# An antibody Fv against a basic face of RanBP2

The surface of human RanBP2, an E3 SUMO-protein ligase, covered by this antibody Fv consisted mainly of strands and loops. It was rich in lysine and arginine, with scattered acidic and hydrophobic residues. All structures and outcomes were computed, so every statement about binding is a prediction from a modelled interface rather than a measurement.

Target: GPGSHFEPVVQMPEKVELVTGEEDEKVLYSQRVKLFRFDAEVSQWKERGLGNLKILKNEVNGKLRMLMRREQVLKVCANHWITTTMNLKPLSGSDRAWMWLASDFSDGDAKLEQLAAKFKTPELAEEFKQKFEECQRLLLD

Starting Fv: VH: QVQLVQSGAEVKKPGASVKVSCKASGYTFTSSYISWVRQAPGQGLEWMGVIYGDGDTEYAQKLQGRVTMTTDTSTSTAYMELRSLRSDDTAVYYCARNESSAMDVWGQGTTVTVSS VL: DIQMTQSPSSLSASVGDRVTITCRASEDVDNDLSWYQQKPGKAPKLLIYAASNLQTGVPSRFSGSGSGTDFTLTISSLQPEDFATYYCQQDWGPYTFGQGTKLEIK

Co-folded model of the target and the binder:
Amino acid sequence: GPGSHFEPVVQMPEKVELVTGEEDEKVLYSQRVKLFRFDAEVSQWKERGLGNLKILKNEVNGKLRMLMRREQVLKVCANHWITTTMNLKPLSGSDRAWMWLASDFSDGDAKLEQLAAKFKTPELAEEFKQKFEECQRLLLD
Amino acid sequence: QVQLVQSGAEVKKPGASVKVSCKASGYTFTSSYISWVRQAPGQGLEWMGVIYGDGDTEYAQKLQGRVTMTTDTSTSTAYMELRSLRSDDTAVYYCARNESSAMDVWGQGTTVTVSS
Amino acid sequence: DIQMTQSPSSLSASVGDRVTITCRASEDVDNDLSWYQQKPGKAPKLLIYAASNLQTGVPSRFSGSGSGTDFTLTISSLQPEDFATYYCQQDWGPYTFGQGTKLEIK
């Protein structure tokens, strides 16, 4: 029938790789989280997405950043440097969530945002805190 | 005050598509998200997906590839299109506003009947 | 996906009764659980969010409790308008609902 020159799209090209800017970065941490951003206009935490929150080290300049993409569409929903002055605070009402301030550029230009991540378990949240603090110590070296 | 008003009932044949609209009023449309939930006759609620204020979507795995959710911010309207309809897609389709992941305001529902 | 199991599937009760409906998640969802009421021919209505917070406009006879995997909706003194179907919903991962609990007049 006419469908024989009608190729199904049998495969996505295996090597159509998005250039994400992560290509020269080492992944030091990756964990699936639910990300929130505080909306000051309504004084509420608003969900930004579900996906892997990564800590990435640039091997050329040594800088560390947090990066998260929404898992289905891969849009960046958190993207900011880790600095030695950042501080993780518990998010009220949960034993497995952290909040922090960052100059985030996931939407383009850097904006000061209050971000929070909720982890599947309290143990996973503690592991993040330990890794984050380890990364801060790396920046001091 | 906050309202979601949906388009009217639809009757479709298997293989067709349906596009349901959901007009929001009474709040800043882009500050919240819209979920779509359906309910087959005599059955429970089934979440279909969400569209975020920035236009990104997350779909239920069962519906991946058959559903598209969009918004028009200039008219404060969300849309859900379901393609390749089957008889088991017969249901009432709801839109609902997500406020911190809870669905606090619901549209009145749109009945979609798929029959040969 | 996280499975939500409600108990009982149905129950009969009289006006004035205290009613308890339970919901169990197949994995820990922290306090990411909501309860909805649905009357025949109507859209669902949010009652409780974040496991225990009463939505604005919902009568105080409704309350929610629990965390992790086990959750309870309680109606302290049943009123005629409370005969409906009740659904729980987790919102940690891809949202899923319980199968519903139908509350009928005895």

Numbering is sequential along each chain, not by an antibody scheme. Binder residues are marked heavy or light, and unmarked residues are the target's. Each design was made from the running best and compared with it.

## CDR-L3 and CDR-H1

Light G93→L replaced a glycine that only grazed K34 and L50. With this mutation, the predicted verdict was a large improvement, and it was carried forward. The new residue's backbone hydrogen-bonded to R32, perhaps because leucine, being less flexible than glycine, steadied the loop against the strand.

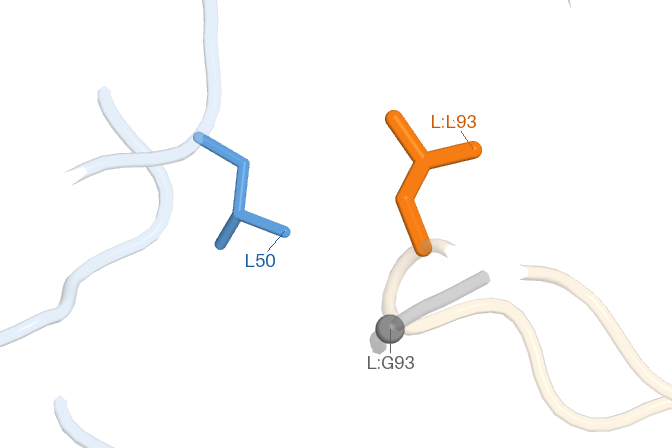
Light G93→L near L50, with the old side chain gray, the new one orange and target residues blue. These views use one predicted model apiece and draw its polar contacts as dashes; the text counts only contacts that most of the models share.

Heavy S31→K/heavy T57→A/light V29→I changed a serine whose backbone bonded to K46, a threonine brushing Q72 and V73, and a valine without stable target contact. By the model's reckoning this was a stronger binder, and it became the running best. Heavy K31 kept the backbone bond and added salt bridges to D39 and E41, while light L93 now packed against L50. Pairing with the acidic patch was a plausible cause, although the lysine was not tested alone.

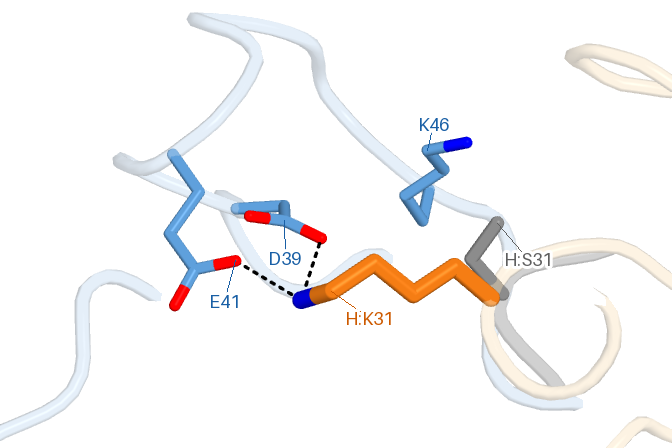
Heavy S31→K with D39, E41 and K46.

## CDR-L3 and CDR-H3

Light W92→Y/light L93→T altered a tryptophan lying against K34, L50, K118, F119 and K120, together with the leucine contacting R32 and L50. The variant was expected to bind far less avidly. The tyrosine made backbone-directed hydrogen bonds to F119 and K120, but both positions lost their packing against L50, and the R32 bond disappeared. Polar contacts apparently could not replace the nonpolar fit.

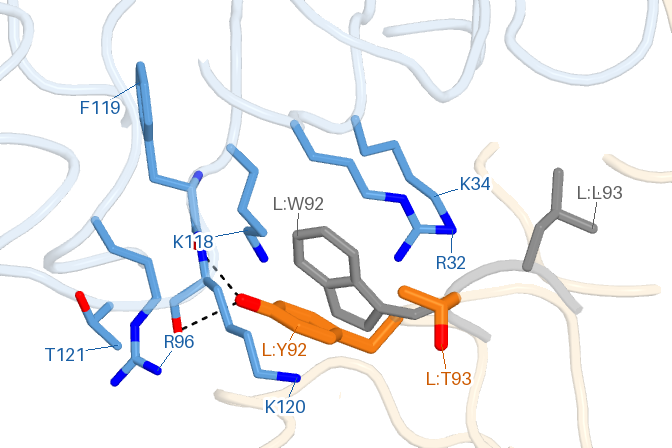
Light W92→Y/light L93→T with R32, K34 and K118 to T121.

Heavy E99→N/light W92→F changed the same tryptophan and a glutamate salt-bridged to K46. The computed verdict was a large impairment. The asparagine hydrogen-bonded to Q44 in place of the salt bridge, and the phenylalanine packed only against K34 and L50, suggesting that its ring was too small to span the site. Either loss could have contributed.

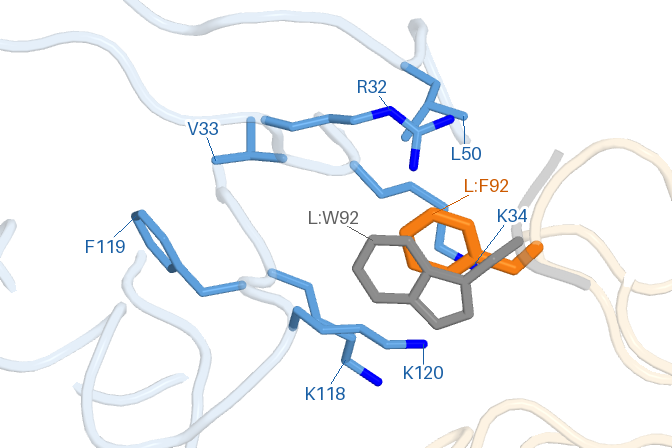
Light W92→F with K34, L50 and K118 to K120.

Heavy S100→G/heavy S101→R/light W92→F paired that phenylalanine with changes to serines that, respectively, skimmed W45 and hydrogen-bonded to E47. The model judged this a much weaker binder. The glycine gained a backbone bond to Q44, but the arginine lost the E47 bond and sat near the like charge of K118. Repulsion may have compounded the phenylalanine's reduced packing.

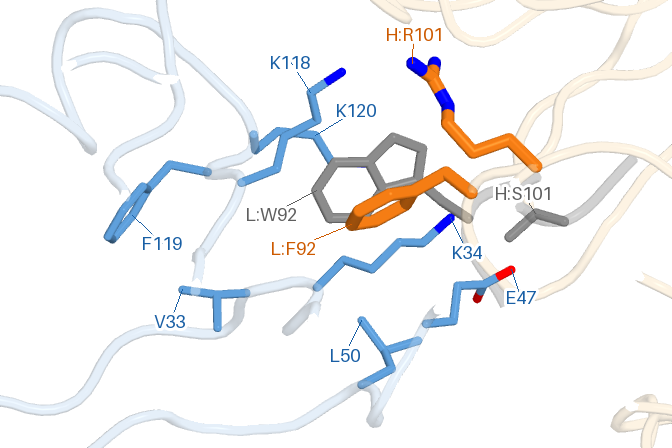
Light W92→F/heavy S101→R with K34, E47, L50 and K118.

## CDR-L1 and CDR-H2

Light D32→E lengthened an aspartate that bridged K34 and K118. With this mutation, the Fv was predicted to bind less avidly. Both salt bridges survived and packing against K118 was added, so the contacts did not explain the decline.

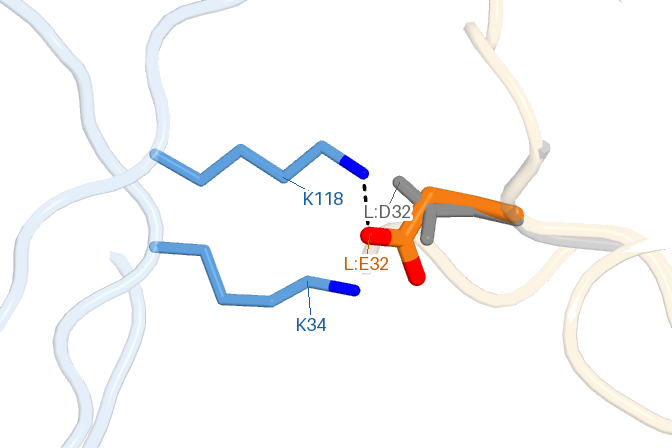
Light D32→E with K34 and K118.

Heavy K31→S/heavy Y52→R/light L93→S replaced the lysine paired with D39 and E41, a tyrosine resting on R70, and the leucine at R32 and L50. The predicted result was severe impairment. The lysine's salt bridges vanished, light S93 made only glancing contact, and heavy R52 placed positive charge beside R70. All were plausible costs.

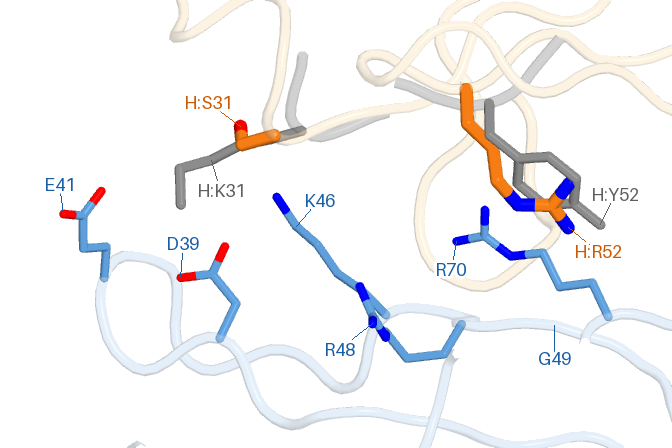
Heavy K31→S/heavy Y52→R with D39, E41, K46 and R70.

Heavy K31→S/heavy Y52→S/heavy N98→D changed the same lysine and tyrosine, plus an asparagine with no lasting target contact. By the model's estimate, this was a weaker binder. Neither heavy S52 nor heavy D98 engaged the target, and the bridges to D39 and E41 were again lost. Heavy D54 ceded its bridges with R70 and K75 to neighbouring acids, suggesting that the tyrosine had helped organise this loop.

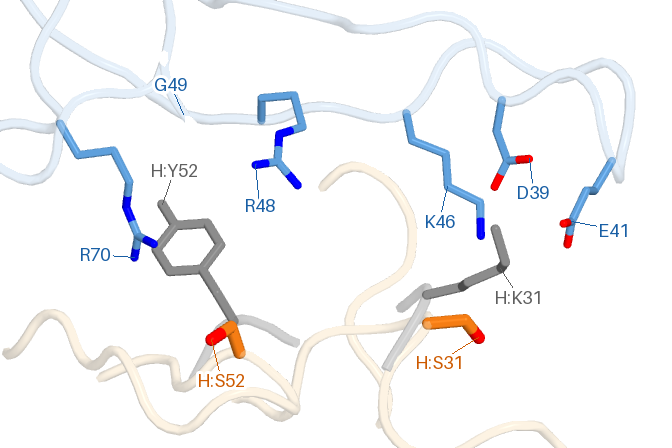
Heavy K31→S/heavy Y52→S with D39, E41, K46 and R70.

Heavy D56→G/light D28→N/light D32→E altered three aspartates: the first contacted R70 and V73, the second bridged R96, and the third bridged K34 and K118. Much less avid binding was expected. The glutamate retained its bridges, but the glycine and asparagine hardly reached the target. Their lost charge pairs probably added to the penalty already seen for light E32.

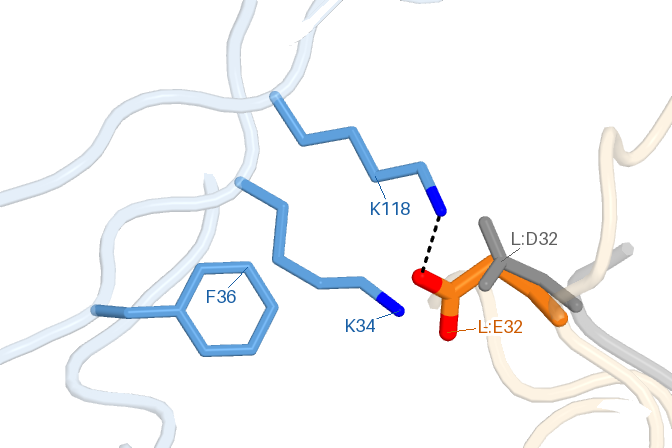
Light D32→E with K34, F36 and K118.

Light D28→E/light D30→N changed the aspartate bridging R96 and another that bridged R96 and K118 but lay close to the acidic D95. The modelled verdict was improvement, and both mutations were kept. Light E28 packed against T121 and made a backbone bond to K120. R96 now hydrogen-bonded to light N30 and light N31 and formed a salt bridge with light D32. This rearrangement, with relief of repulsion from D95, may have outweighed the lost salt bridges.

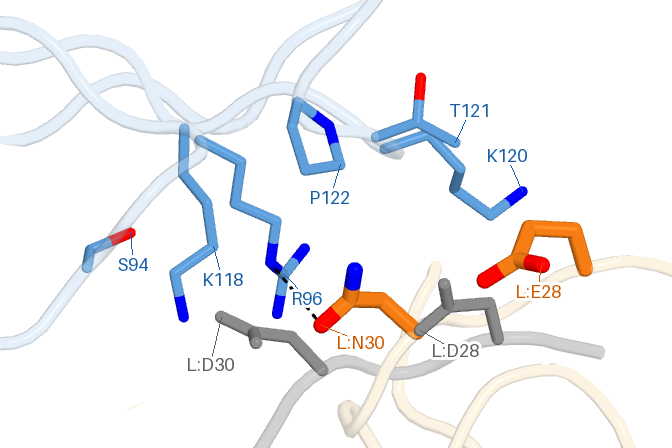
Light D28→E/light D30→N with R96, K118, K120 and T121.

Heavy Y59→A truncated a residue whose backbone hydrogen-bonded to Q72. The model rated it about as good a binder as the running best, which stayed in place. The bond persisted, as befits a contact that needs no particular side chain.

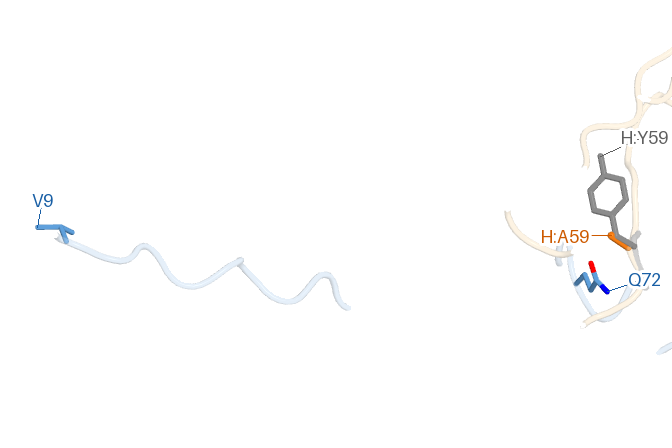
Heavy Y59→A with V9 and Q72.

## Across the heavy and light contact patches

Heavy S32→R/heavy D54→Y replaced a serine at the fringe of K46 and an aspartate bridging R70 and K75. The variant was predicted to bind far less avidly. It could not be placed reliably on the target, so its contacts were unknown. Removing an acid and adding a base would be expected to suit this positive surface poorly.

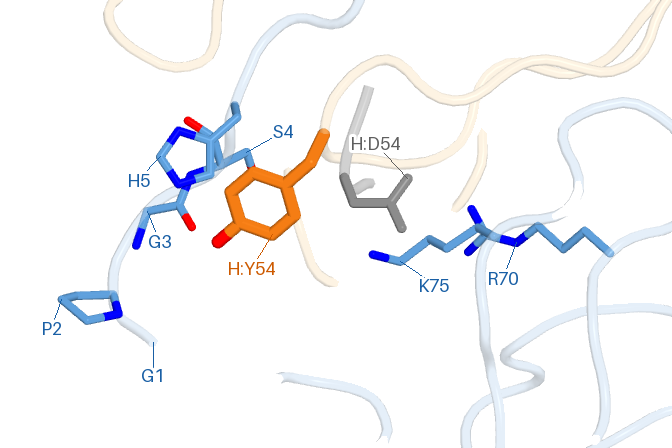
Heavy D54→Y, overlaid on the earlier design's pose, with R70, K75 and the target's N-terminus.

Light D32→E/light W92→E changed the aspartate now bridging R96 and K118, and the tryptophan now packed against R32, V33, K34, L50, F119 and K120. The computed verdict was a large impairment, with no dependable binding arrangement. Despite the nearby lysines, a carboxylate was probably a poor substitute for a broad aromatic ring.

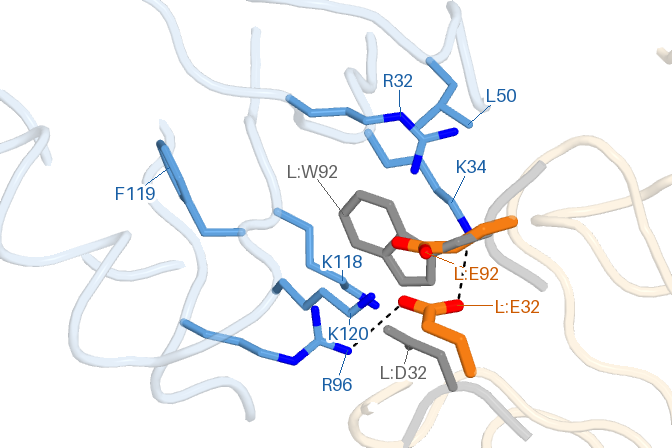
Light D32→E/light W92→E with K34, L50, R96 and K118 to K120.

Heavy Y52→D/heavy S101→L replaced the tyrosine on R70 and the serine now hydrogen-bonded to K34 and E47. By the model's reckoning, this was a far weaker binder. Heavy D52 bridged R70, but heavy D54 lost its own bridge to that arginine, and the leucine found no stable partner. The new charge pair seemingly did not repay the lost ring packing and hydroxyl bonds.

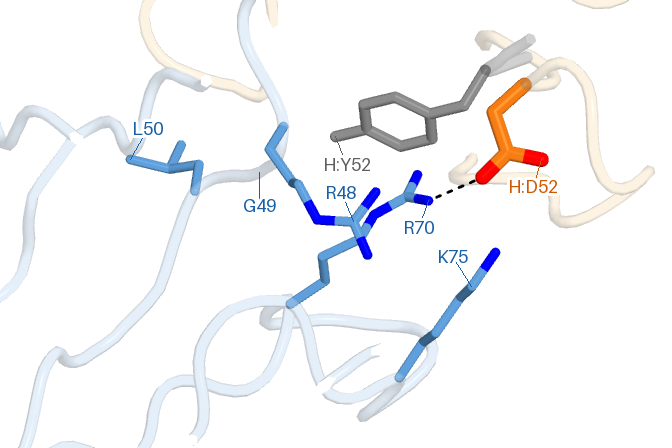
Heavy Y52→D with R48, L50, R70 and K75.

Heavy D54→A/light W92→Y removed the acid between R70 and K75 and shrank the tryptophan spanning K34 to K120's strand-side patch. Far less avid binding was predicted, and no trustworthy pose emerged. Contacts on both chains may have been undermined together.

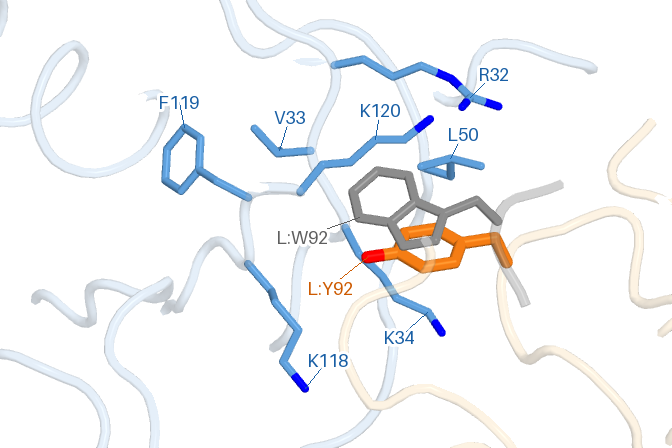
Light W92→Y with K34, L50 and K118 to K120.

Heavy Y52→F/light N30→D/light L93→S altered the tyrosine on R70, the asparagine on R96, and the leucine at R32 and L50. The predicted verdict was severe impairment, and the complex was too uncertain to read contacts from. The light-chain mutations undid parts of earlier gains, so the missing tyrosine hydroxyl could not be singled out.

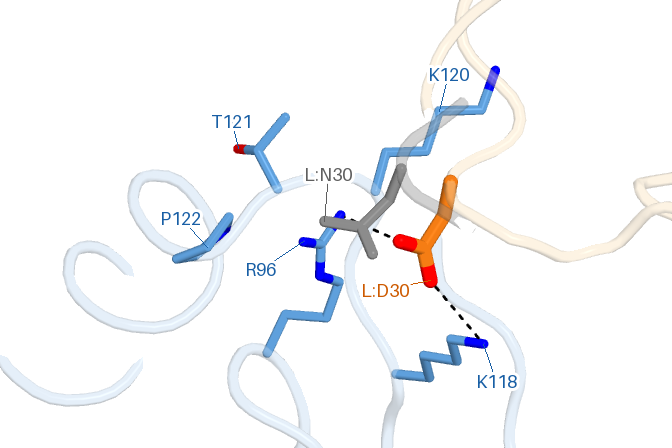
Light N30→D with R96, K118 and K120 to P122.

Light N30→Y replaced the asparagine that packed against and hydrogen-bonded to R96. The model considered it roughly the equal of the running best, and it was not adopted. The tyrosine still lay against R96, reached P122 and hydrogen-bonded to D95, suggesting room for neutral polar residues of different sizes.

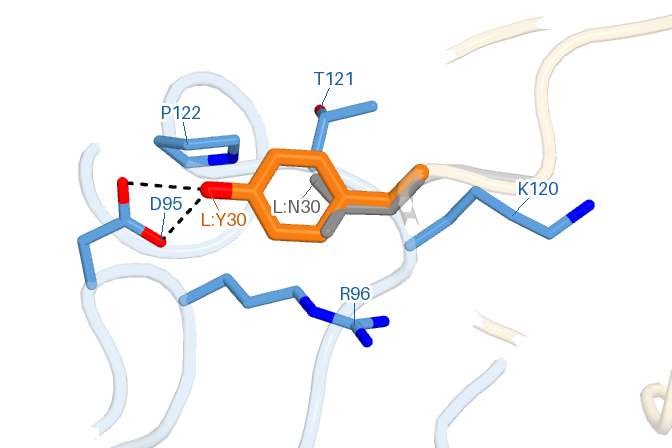
Light N30→Y with D95, R96 and P122.

## The interface as a whole

The best design overall carried heavy S31→K/heavy T57→A and light D28→E/light V29→I/light D30→N/light G93→L. Its interface was modelled with confidence, and it was predicted to bind far better than the starting Fv.

Best design: VH: QVQLVQSGAEVKKPGASVKVSCKASGYTFTKSYISWVRQAPGQGLEWMGVIYGDGDAEYAQKLQGRVTMTTDTSTSTAYMELRSLRSDDTAVYYCARNESSAMDVWGQGTTVTVSS VL: DIQMTQSPSSLSASVGDRVTITCRASEEINNDLSWYQQKPGKAPKLLIYAASNLQTGVPSRFSGSGSGTDFTLTISSLQPEDFATYYCQQDWLPYTFGQGTKLEIK

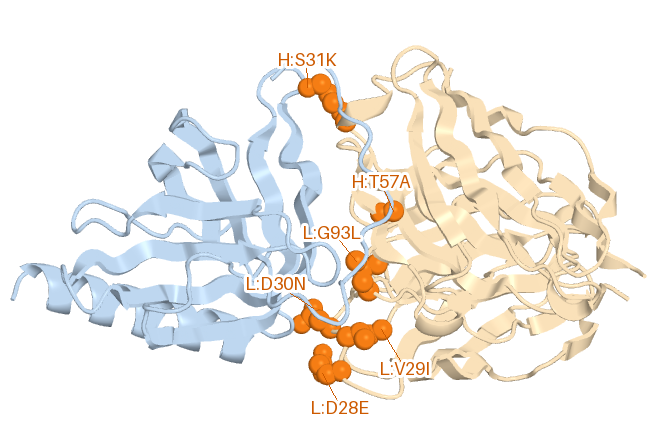
The whole complex, with the target pale blue, the binder pale orange and side chains that differ from the start as orange spheres.

The predictions favored a nonpolar core in CDR-L3, with tryptophan at light 92 packed among K34, L50, F119 and K120, and leucine at light 93 beside R32 and L50. The leucine's benefit was isolated. Every replacement of the tryptophan fared much worse, though always alongside other mutations.

Around that core, they favored charges matched to local partners: aspartates at heavy 54 and 56 for R70 and K75, glutamate at heavy 99 for K46, and lysine at heavy 31 for D39 and E41. Tyrosine was preferred at heavy 52 against R70, and a small hydroxyl at heavy 101 between K34 and E47. These preferences also rested on combined mutations. Light 32 was better as aspartate than glutamate, light 30 accepted asparagine or tyrosine, and heavy 59 needed little beyond its backbone.

The predictions argued against shrinking light 92 or 93, removing the CDR-H2 acids, or placing arginine beside R70 or K118. Even on this basic surface, they did not favor acids everywhere, particularly next to D95 or in place of an aromatic ring.